Scientist: The target is a nucleotidyltransferase family protein from Candidatus Saccharibacteria: MENREVLEVLKDFGRVYIVGSFAVYKALCIDSVQNNDIDIVVETNIAVSKIRKRLEDLGGTFVENNNHKGFRINYHGQLFDIWRIKDTDAIFEQGFERKYRNITDLISSFGFNLYQVCICVEDGMILATPEFHKYSRTQQLELINHNLSNPEYMIDKALKINKNVVAKK

The starting nanobody, numbered sequentially along its chain, is: QVQLQESGGGLVQAGGSLRLSCAASAAISGFFSMGWYRQAPGKERAAAAAAYLSGNTYAADSVKGRFTISRDNAKNTVYLQMNSLKPEDTAVYYCAAESLYEPKPDYWGQGTQVTVSS

Computed backbone of the complex, before any changes:
């Protein structure tokens, strides 16, 4: 399986988490939704350029840089959107205190409740916030964090995913 | 190639119980999830219950509190205990196994009919 090859190689760099719609649909057991990208975050200090080089050596084709100082890459027709947890710096700014950047901070920072979930590639652990659990119970889409990096796009995407979730519930 | 074999379906009166079994030809500990989907006449197939590798479980709202899913890794078998059955539970029930790497279950059983009479 081509997707397995990418995810297994990424483990060489650190802990690997799937986020975004792919994680949402798997956590909610929705099997009929087509995903455009698989969104992956890596908990690592290793340079993004080295991660990209490794995937290019595997046979991936660079597409573009993404908004998280990472990149999009095509592997056998599947698009992957990959970045490092630490590069999502704008997620938790609280005055003069710096928060540690780990997966819990990352998923809590996502704007809409429906996105506040991830899957650990190493052990299949589903990690989610109370806000995601509320979404799972109610299918009520709520904006939790208002500082969206690309508001028009992010709102449109969240509404589309919510429509698919409601149709399958 | 993994093969999934369902058993335990049948006809039951409303309020009754059934236990579905799904035997896999390979170790089930390697799947992200194993579970049961159901398809009622004229409806799309939808997840009824699933057991994740993490130990968490999923159950559709319509079956919460009535259906319990469990795994026996030594027997490579997943069970669905269905209690307090209702006519709307009438469907073909499919066992499915899903890898982490794909958006849909990789393997499906042939299905077993569950019919709940009023």

Colleague: Nothing here is measured in a lab; every structure and every effect on binding is a computed prediction.

Scientist: How's binding affected by E102N, in the binder's CDR3?

Colleague: It isn't, really, in the prediction. Like the glutamate, the asparagine rests against target M1 and hydrogen-bonds to target K26 through its backbone, so the charge seems dispensable. Binder Y52 drops a hydrogen bond to the target's K26 backbone at no evident cost. The starting design remains the parent, the best so far, on which the next step builds.

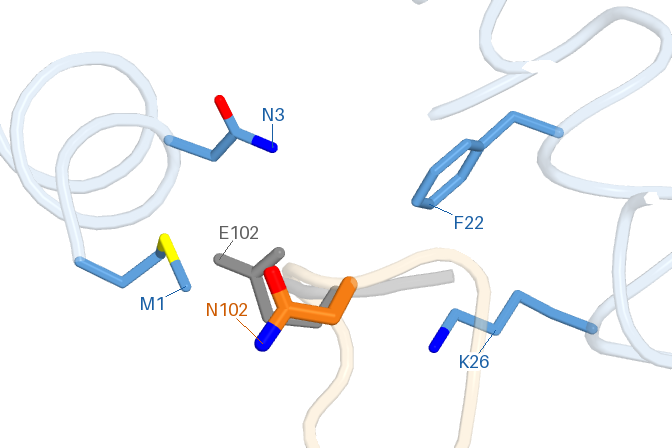
E102N near target M1, N3, F22 and K26, with the old side chain gray, the new one orange and target residues blue. These views use one predicted model apiece and draw its polar contacts as dashes; only those that persist from model to model count as bonds in the text.

Scientist: If we swap in Y58K, in CDR2, does the binder hold onto the target any differently?

Colleague: Yes, it is predicted to lose hold badly, with no reliable docking. The tyrosine lies against target L28 and C29. A flexible, charged lysine is probably a poor substitute for a broad ring on that nonpolar patch, so Y58 stays.

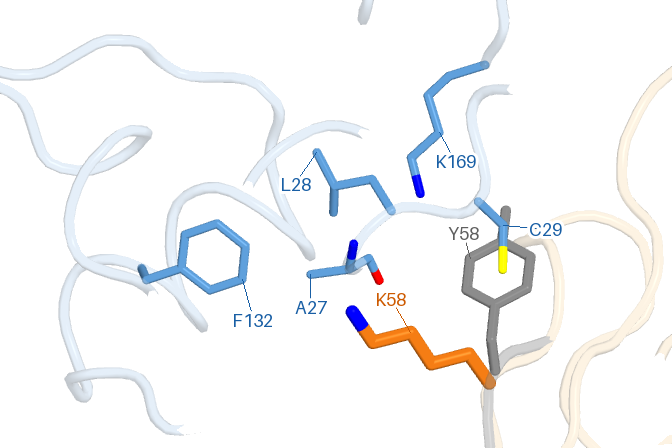
Y58K laid onto the parent's pose, near target A27, L28 and C29.

Scientist: If K104G were made in CDR3, would binding suffer?

Colleague: No, predicted binding would actually improve. The lysine leans on D31 in a target loop, whereas glycine only grazes target D31 and K26. Binder Y52 again loses its bond to target K26, but framework R45 gains a salt bridge with target D31 and a backbone hydrogen bond to target K168. Removing the lysine may give that arginine access. This becomes the parent.

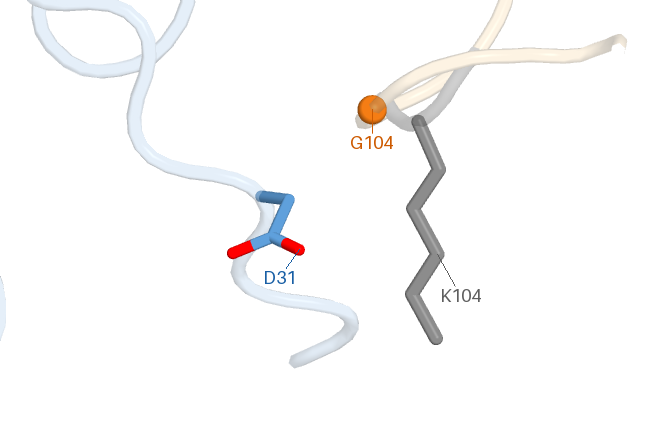
K104G beside target D31.

Scientist: Could E102D cost the binder some of its grip?

Colleague: No, the modelled grip stays as before. The shorter aspartate keeps the backbone hydrogen bond to target K26 and adds contact with target M1. Side-chain length seems to matter little here, and the parent is unchanged.

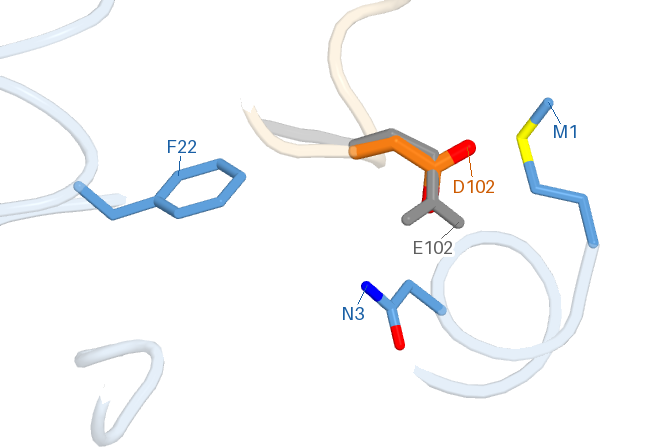
E102D near target M1, N3 and F22.

Scientist: What does G104N do to binding?

Colleague: It weakens it, by the prediction. Asparagine settles against target D31 and hydrogen-bonds to the backbone of target S32, and binder Y52 regains its bond. But binder Y37 loses contact with target D31, and binder R45 loses both its new interactions. As with lysine, a side chain here seems to compete with the framework, so glycine stays.

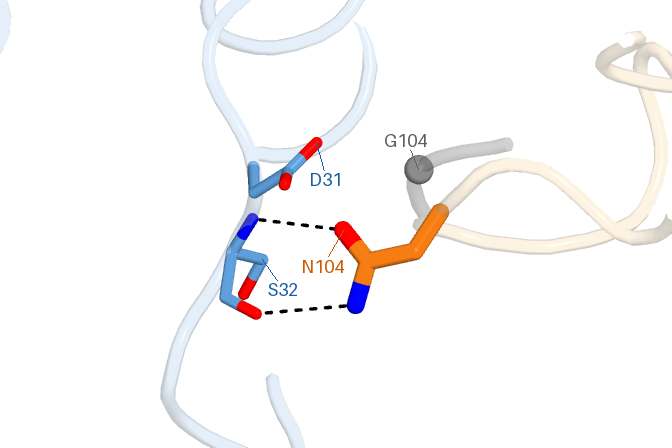
G104N beside target D31 and S32.

Scientist: With F32H in CDR1, does the binder hold on any differently?

Colleague: Yes, the predicted hold is far weaker, and no dependable complex emerges. The phenylalanine nestles among target K26, I119, G124 and I126. Histidine is also aromatic, but smaller and more polar, which likely suits those isoleucines poorly. F32 is retained.

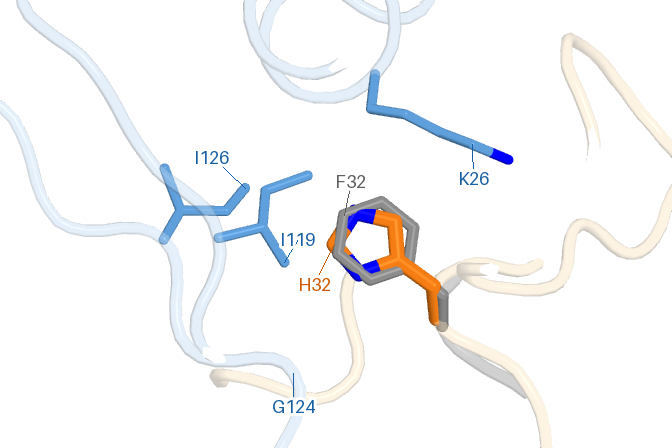
F32H among target K26, I119, G124 and I126.

Scientist: Would binding suffer with S99A, in CDR3?

Colleague: Yes, predicted binding would suffer severely, leaving the binder's placement uncertain. The contacts don't explain it: the serine bonds to target K26 through its backbone, which alanine could do too. Perhaps the hydroxyl helps shape the loop. The serine stays.

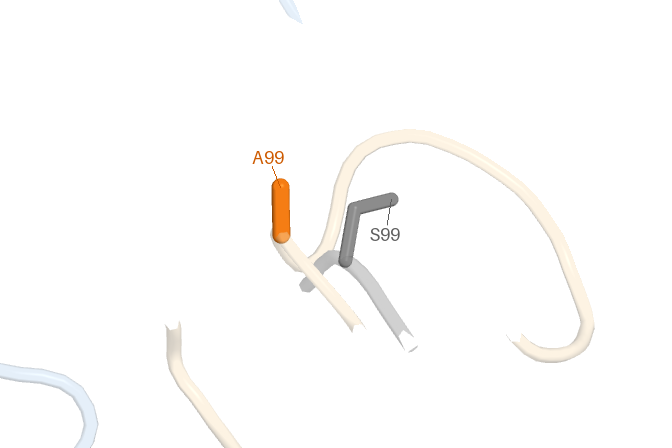
S99A, with no target residue close enough to be drawn.

Scientist: Could P105Y, further along CDR3, cost some grip?

Colleague: Yes, the computed grip loosens drastically, without a trustworthy pose. Proline only brushes target D31, so lost contact hardly accounts for that. Its ring may hold the loop in shape, or tyrosine may be too bulky; this mutation can't separate the two. The parent keeps P105.

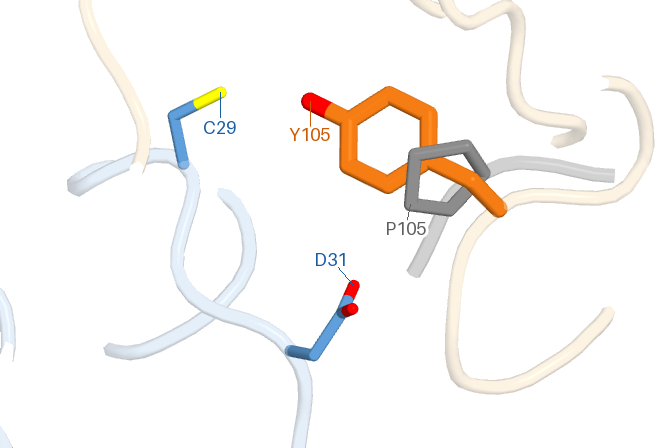
P105Y near target C29 and D31.

Scientist: How's binding affected by L100I, also in CDR3?

Colleague: Hardly at all, according to the prediction. Isoleucine meets the same hydrophobic target residues as leucine, I18, I119 and V121, and binder Y52's bond to target K26 returns. The patch apparently accepts either branched side chain of this size. With nothing gained, leucine stays.

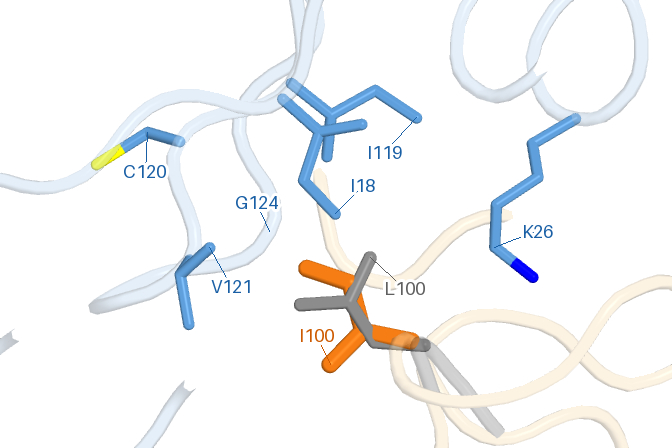
L100I near target I18, I119 and V121.

Scientist: If we swap in F32L, does the hold change?

Colleague: Yes, the binder is predicted to lose some hold. Leucine still reaches target K26, I119 and G124, but misses I126. Extra contacts from binder Y52 and E98 to target K26 and A27 don't compensate. Taken with histidine, this suggests the site wants both a nonpolar surface and the reach of phenylalanine, which remains.

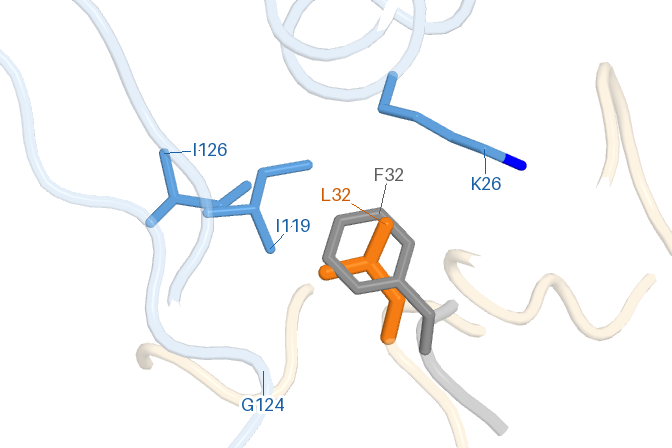
F32L among target K26, I119, G124 and I126.

Scientist: If L100M were made, would binding suffer?

Colleague: Yes, it is expected to. Methionine keeps target V121 but loses I18 and I119, although binder Y52 recovers its bond to target K26. Being hydrophobic is apparently not enough: the unbranched chain seems to fit less well than leucine or isoleucine. The mutation is dropped.

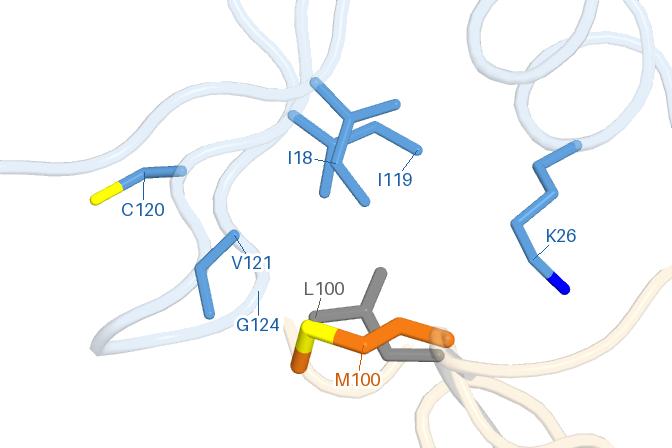
L100M near target I18, I119 and V121.

Scientist: Could E98D, in CDR3, cost the binder some grip?

Colleague: No, the predicted grip tightens a great deal. Aspartate preserves the salt bridge with K26, on a target helix, and now also sits snugly against it. Binder Y52 and the backbone of binder G104 gain hydrogen bonds to that residue, while binder S99 loses its own and binder L100 parts from target V121. The shorter acid plausibly seats the loop better around the lysine. This is the new parent.

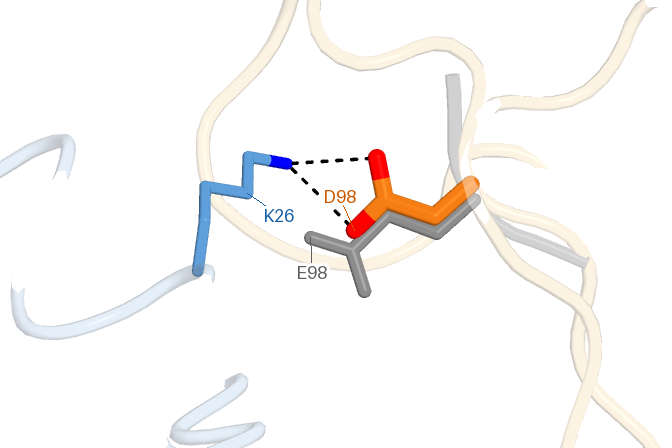
E98D beside target K26.

Scientist: How does Y101V, in CDR3, affect binding?

Colleague: Very negatively, in the prediction. Tyrosine lies along target R4 and L7 and hydrogen-bonds to E8 on the same helix. Valine keeps the backbone bond to target N3 and touches N3 and R4, but loses L7 and E8. Binder R45 also loses both its interactions and binder P103 leaves target F22, while binder L53 picks up target D123. The long, hydroxyl-tipped ring may steady the whole pose, and it stays.

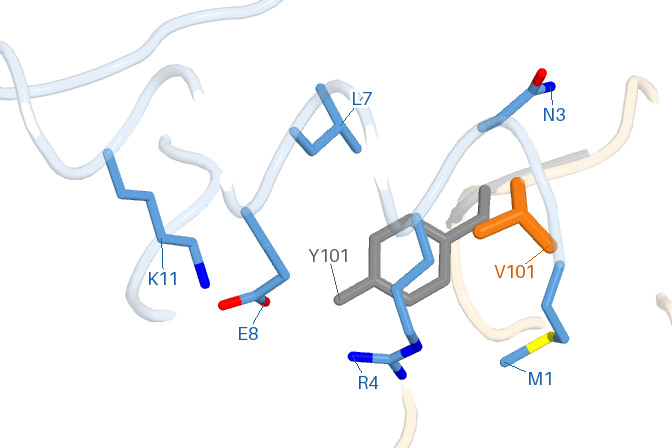
Y101V near target N3, R4, L7 and E8.

Scientist: Does the L100S variant hold on any differently?

Colleague: Yes, its modelled hold falls sharply, with no convincing arrangement of the pair. In this parent, leucine contacts target I18 and I119. Small, polar serine would presumably leave their greasy surfaces poorly covered, so it isn't adopted.

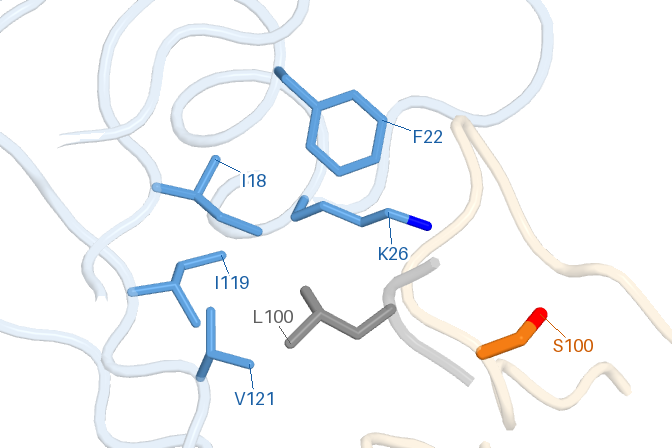
L100S laid onto the parent's pose, near target I18, I119 and V121.

Scientist: Would binding suffer with L100W?

Colleague: Yes, predicted binding would suffer heavily, again without a credible pose. Tryptophan is hydrophobic, but probably too large for the space leucine occupies by target I18 and I119. Together, the mutations here point to a medium-sized, branched, nonpolar side chain. Leucine stays.

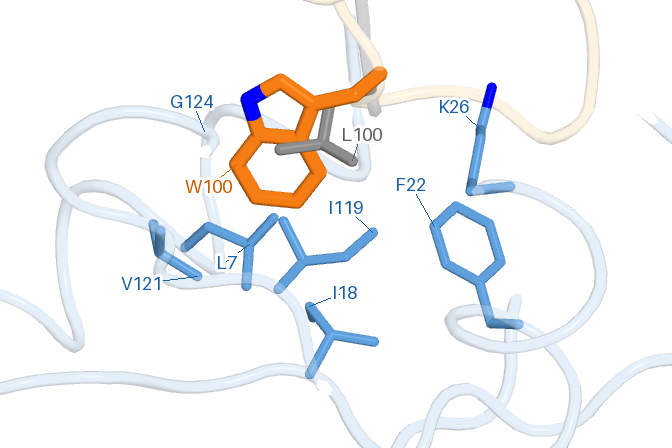
L100W near target I18, F22, I119 and V121.

Scientist: Could Y52F, in CDR2, loosen the grip?

Colleague: No, the computed grip tightens. Removing the hydroxyl gives up hydrogen bonds to the backbone of target K26 and A27, but the ring keeps target C29 and I126 and now rests against A27. A buried hydroxyl must shed water, and these bonds may not repay that cost; the one to K26 comes and goes in earlier steps without tracking the outcome. F52 joins the parent.

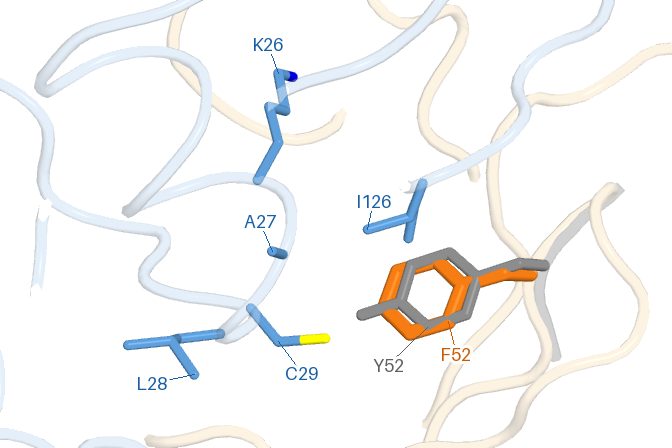
Y52F near target K26, A27, C29 and I126.

Scientist: How's binding affected by S54A, also in CDR2?

Colleague: It isn't, really, as modelled. Both residues touch target M125, so the hydroxyl seems unimportant. A close approach of like charges, binder E102 and target E2, disappears without clear benefit. The parent keeps serine.

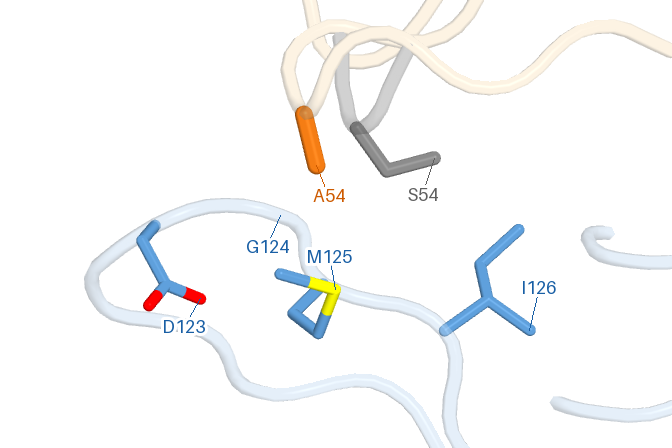
S54A near target D123, G124, M125 and I126.

Scientist: If we swap E102D into this parent, is the hold any different?

Colleague: Not really; it is predicted to be much as before. Aspartate avoids the close approach to target E2, adds a hydrogen bond to target N3 and keeps the backbone bond to target K26. Tidier contacts bring no clear gain at this seemingly tolerant position, so E102 stays.

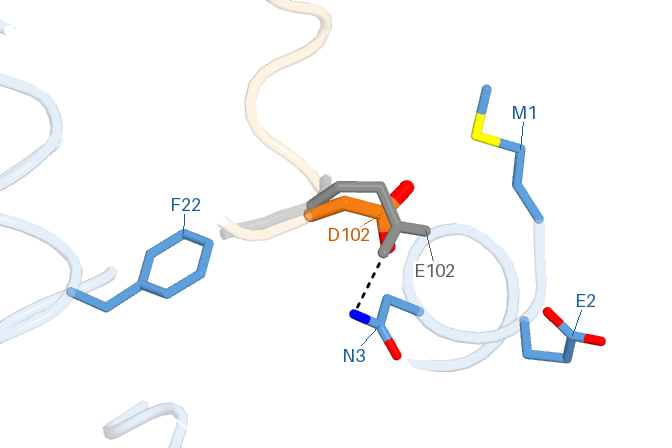
E102D near target M1, E2, N3 and F22.

Scientist: Which design comes out best overall?

Colleague: The one carrying K104G, E98D and Y52F, with a confidently modelled interface and far better predicted binding than the start: QVQLQESGGGLVQAGGSLRLSCAASAAISGFFSMGWYRQAPGKERAAAAAAFLSGNTYAADSVKGRFTISRDNAKNTVYLQMNSLKPEDTAVYYCAADSLYEPGPDYWGQGTQVTVSS

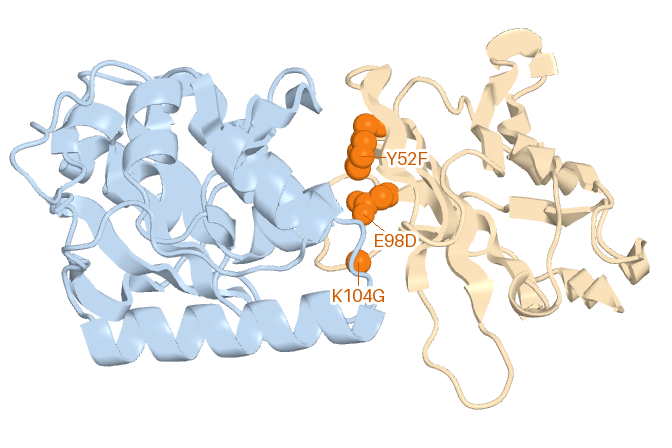
The final complex, target pale blue and binder pale orange, with side chains that differ from the start as orange spheres.

Scientist: So what does this target want from a binder?

Colleague: The predictions favor a short acid at binder position 98 to pair with target K26, surrounded by well-fitted nonpolar groups. On the binder, that means phenylalanine at 32 and 52 against target I126 and its neighbors, and leucine or isoleucine at 100 against target I18 and I119. They also favor tyrosine at 58 by target C29, tyrosine at 101 along the helix bearing target L7 and E8, and glycine at 104, which seems to leave target D31 available to binder R45.

Binder positions 54 and 102 tolerate the modest changes tried. The predictions argue against polar residues at binder 32 or 100, shrinking 32 or 101, an unbranched or bulky residue at 100, lysine at 58, and adding a side chain at 104. They also favor leaving binder S99 and P105 alone, though their contacts don't reveal why.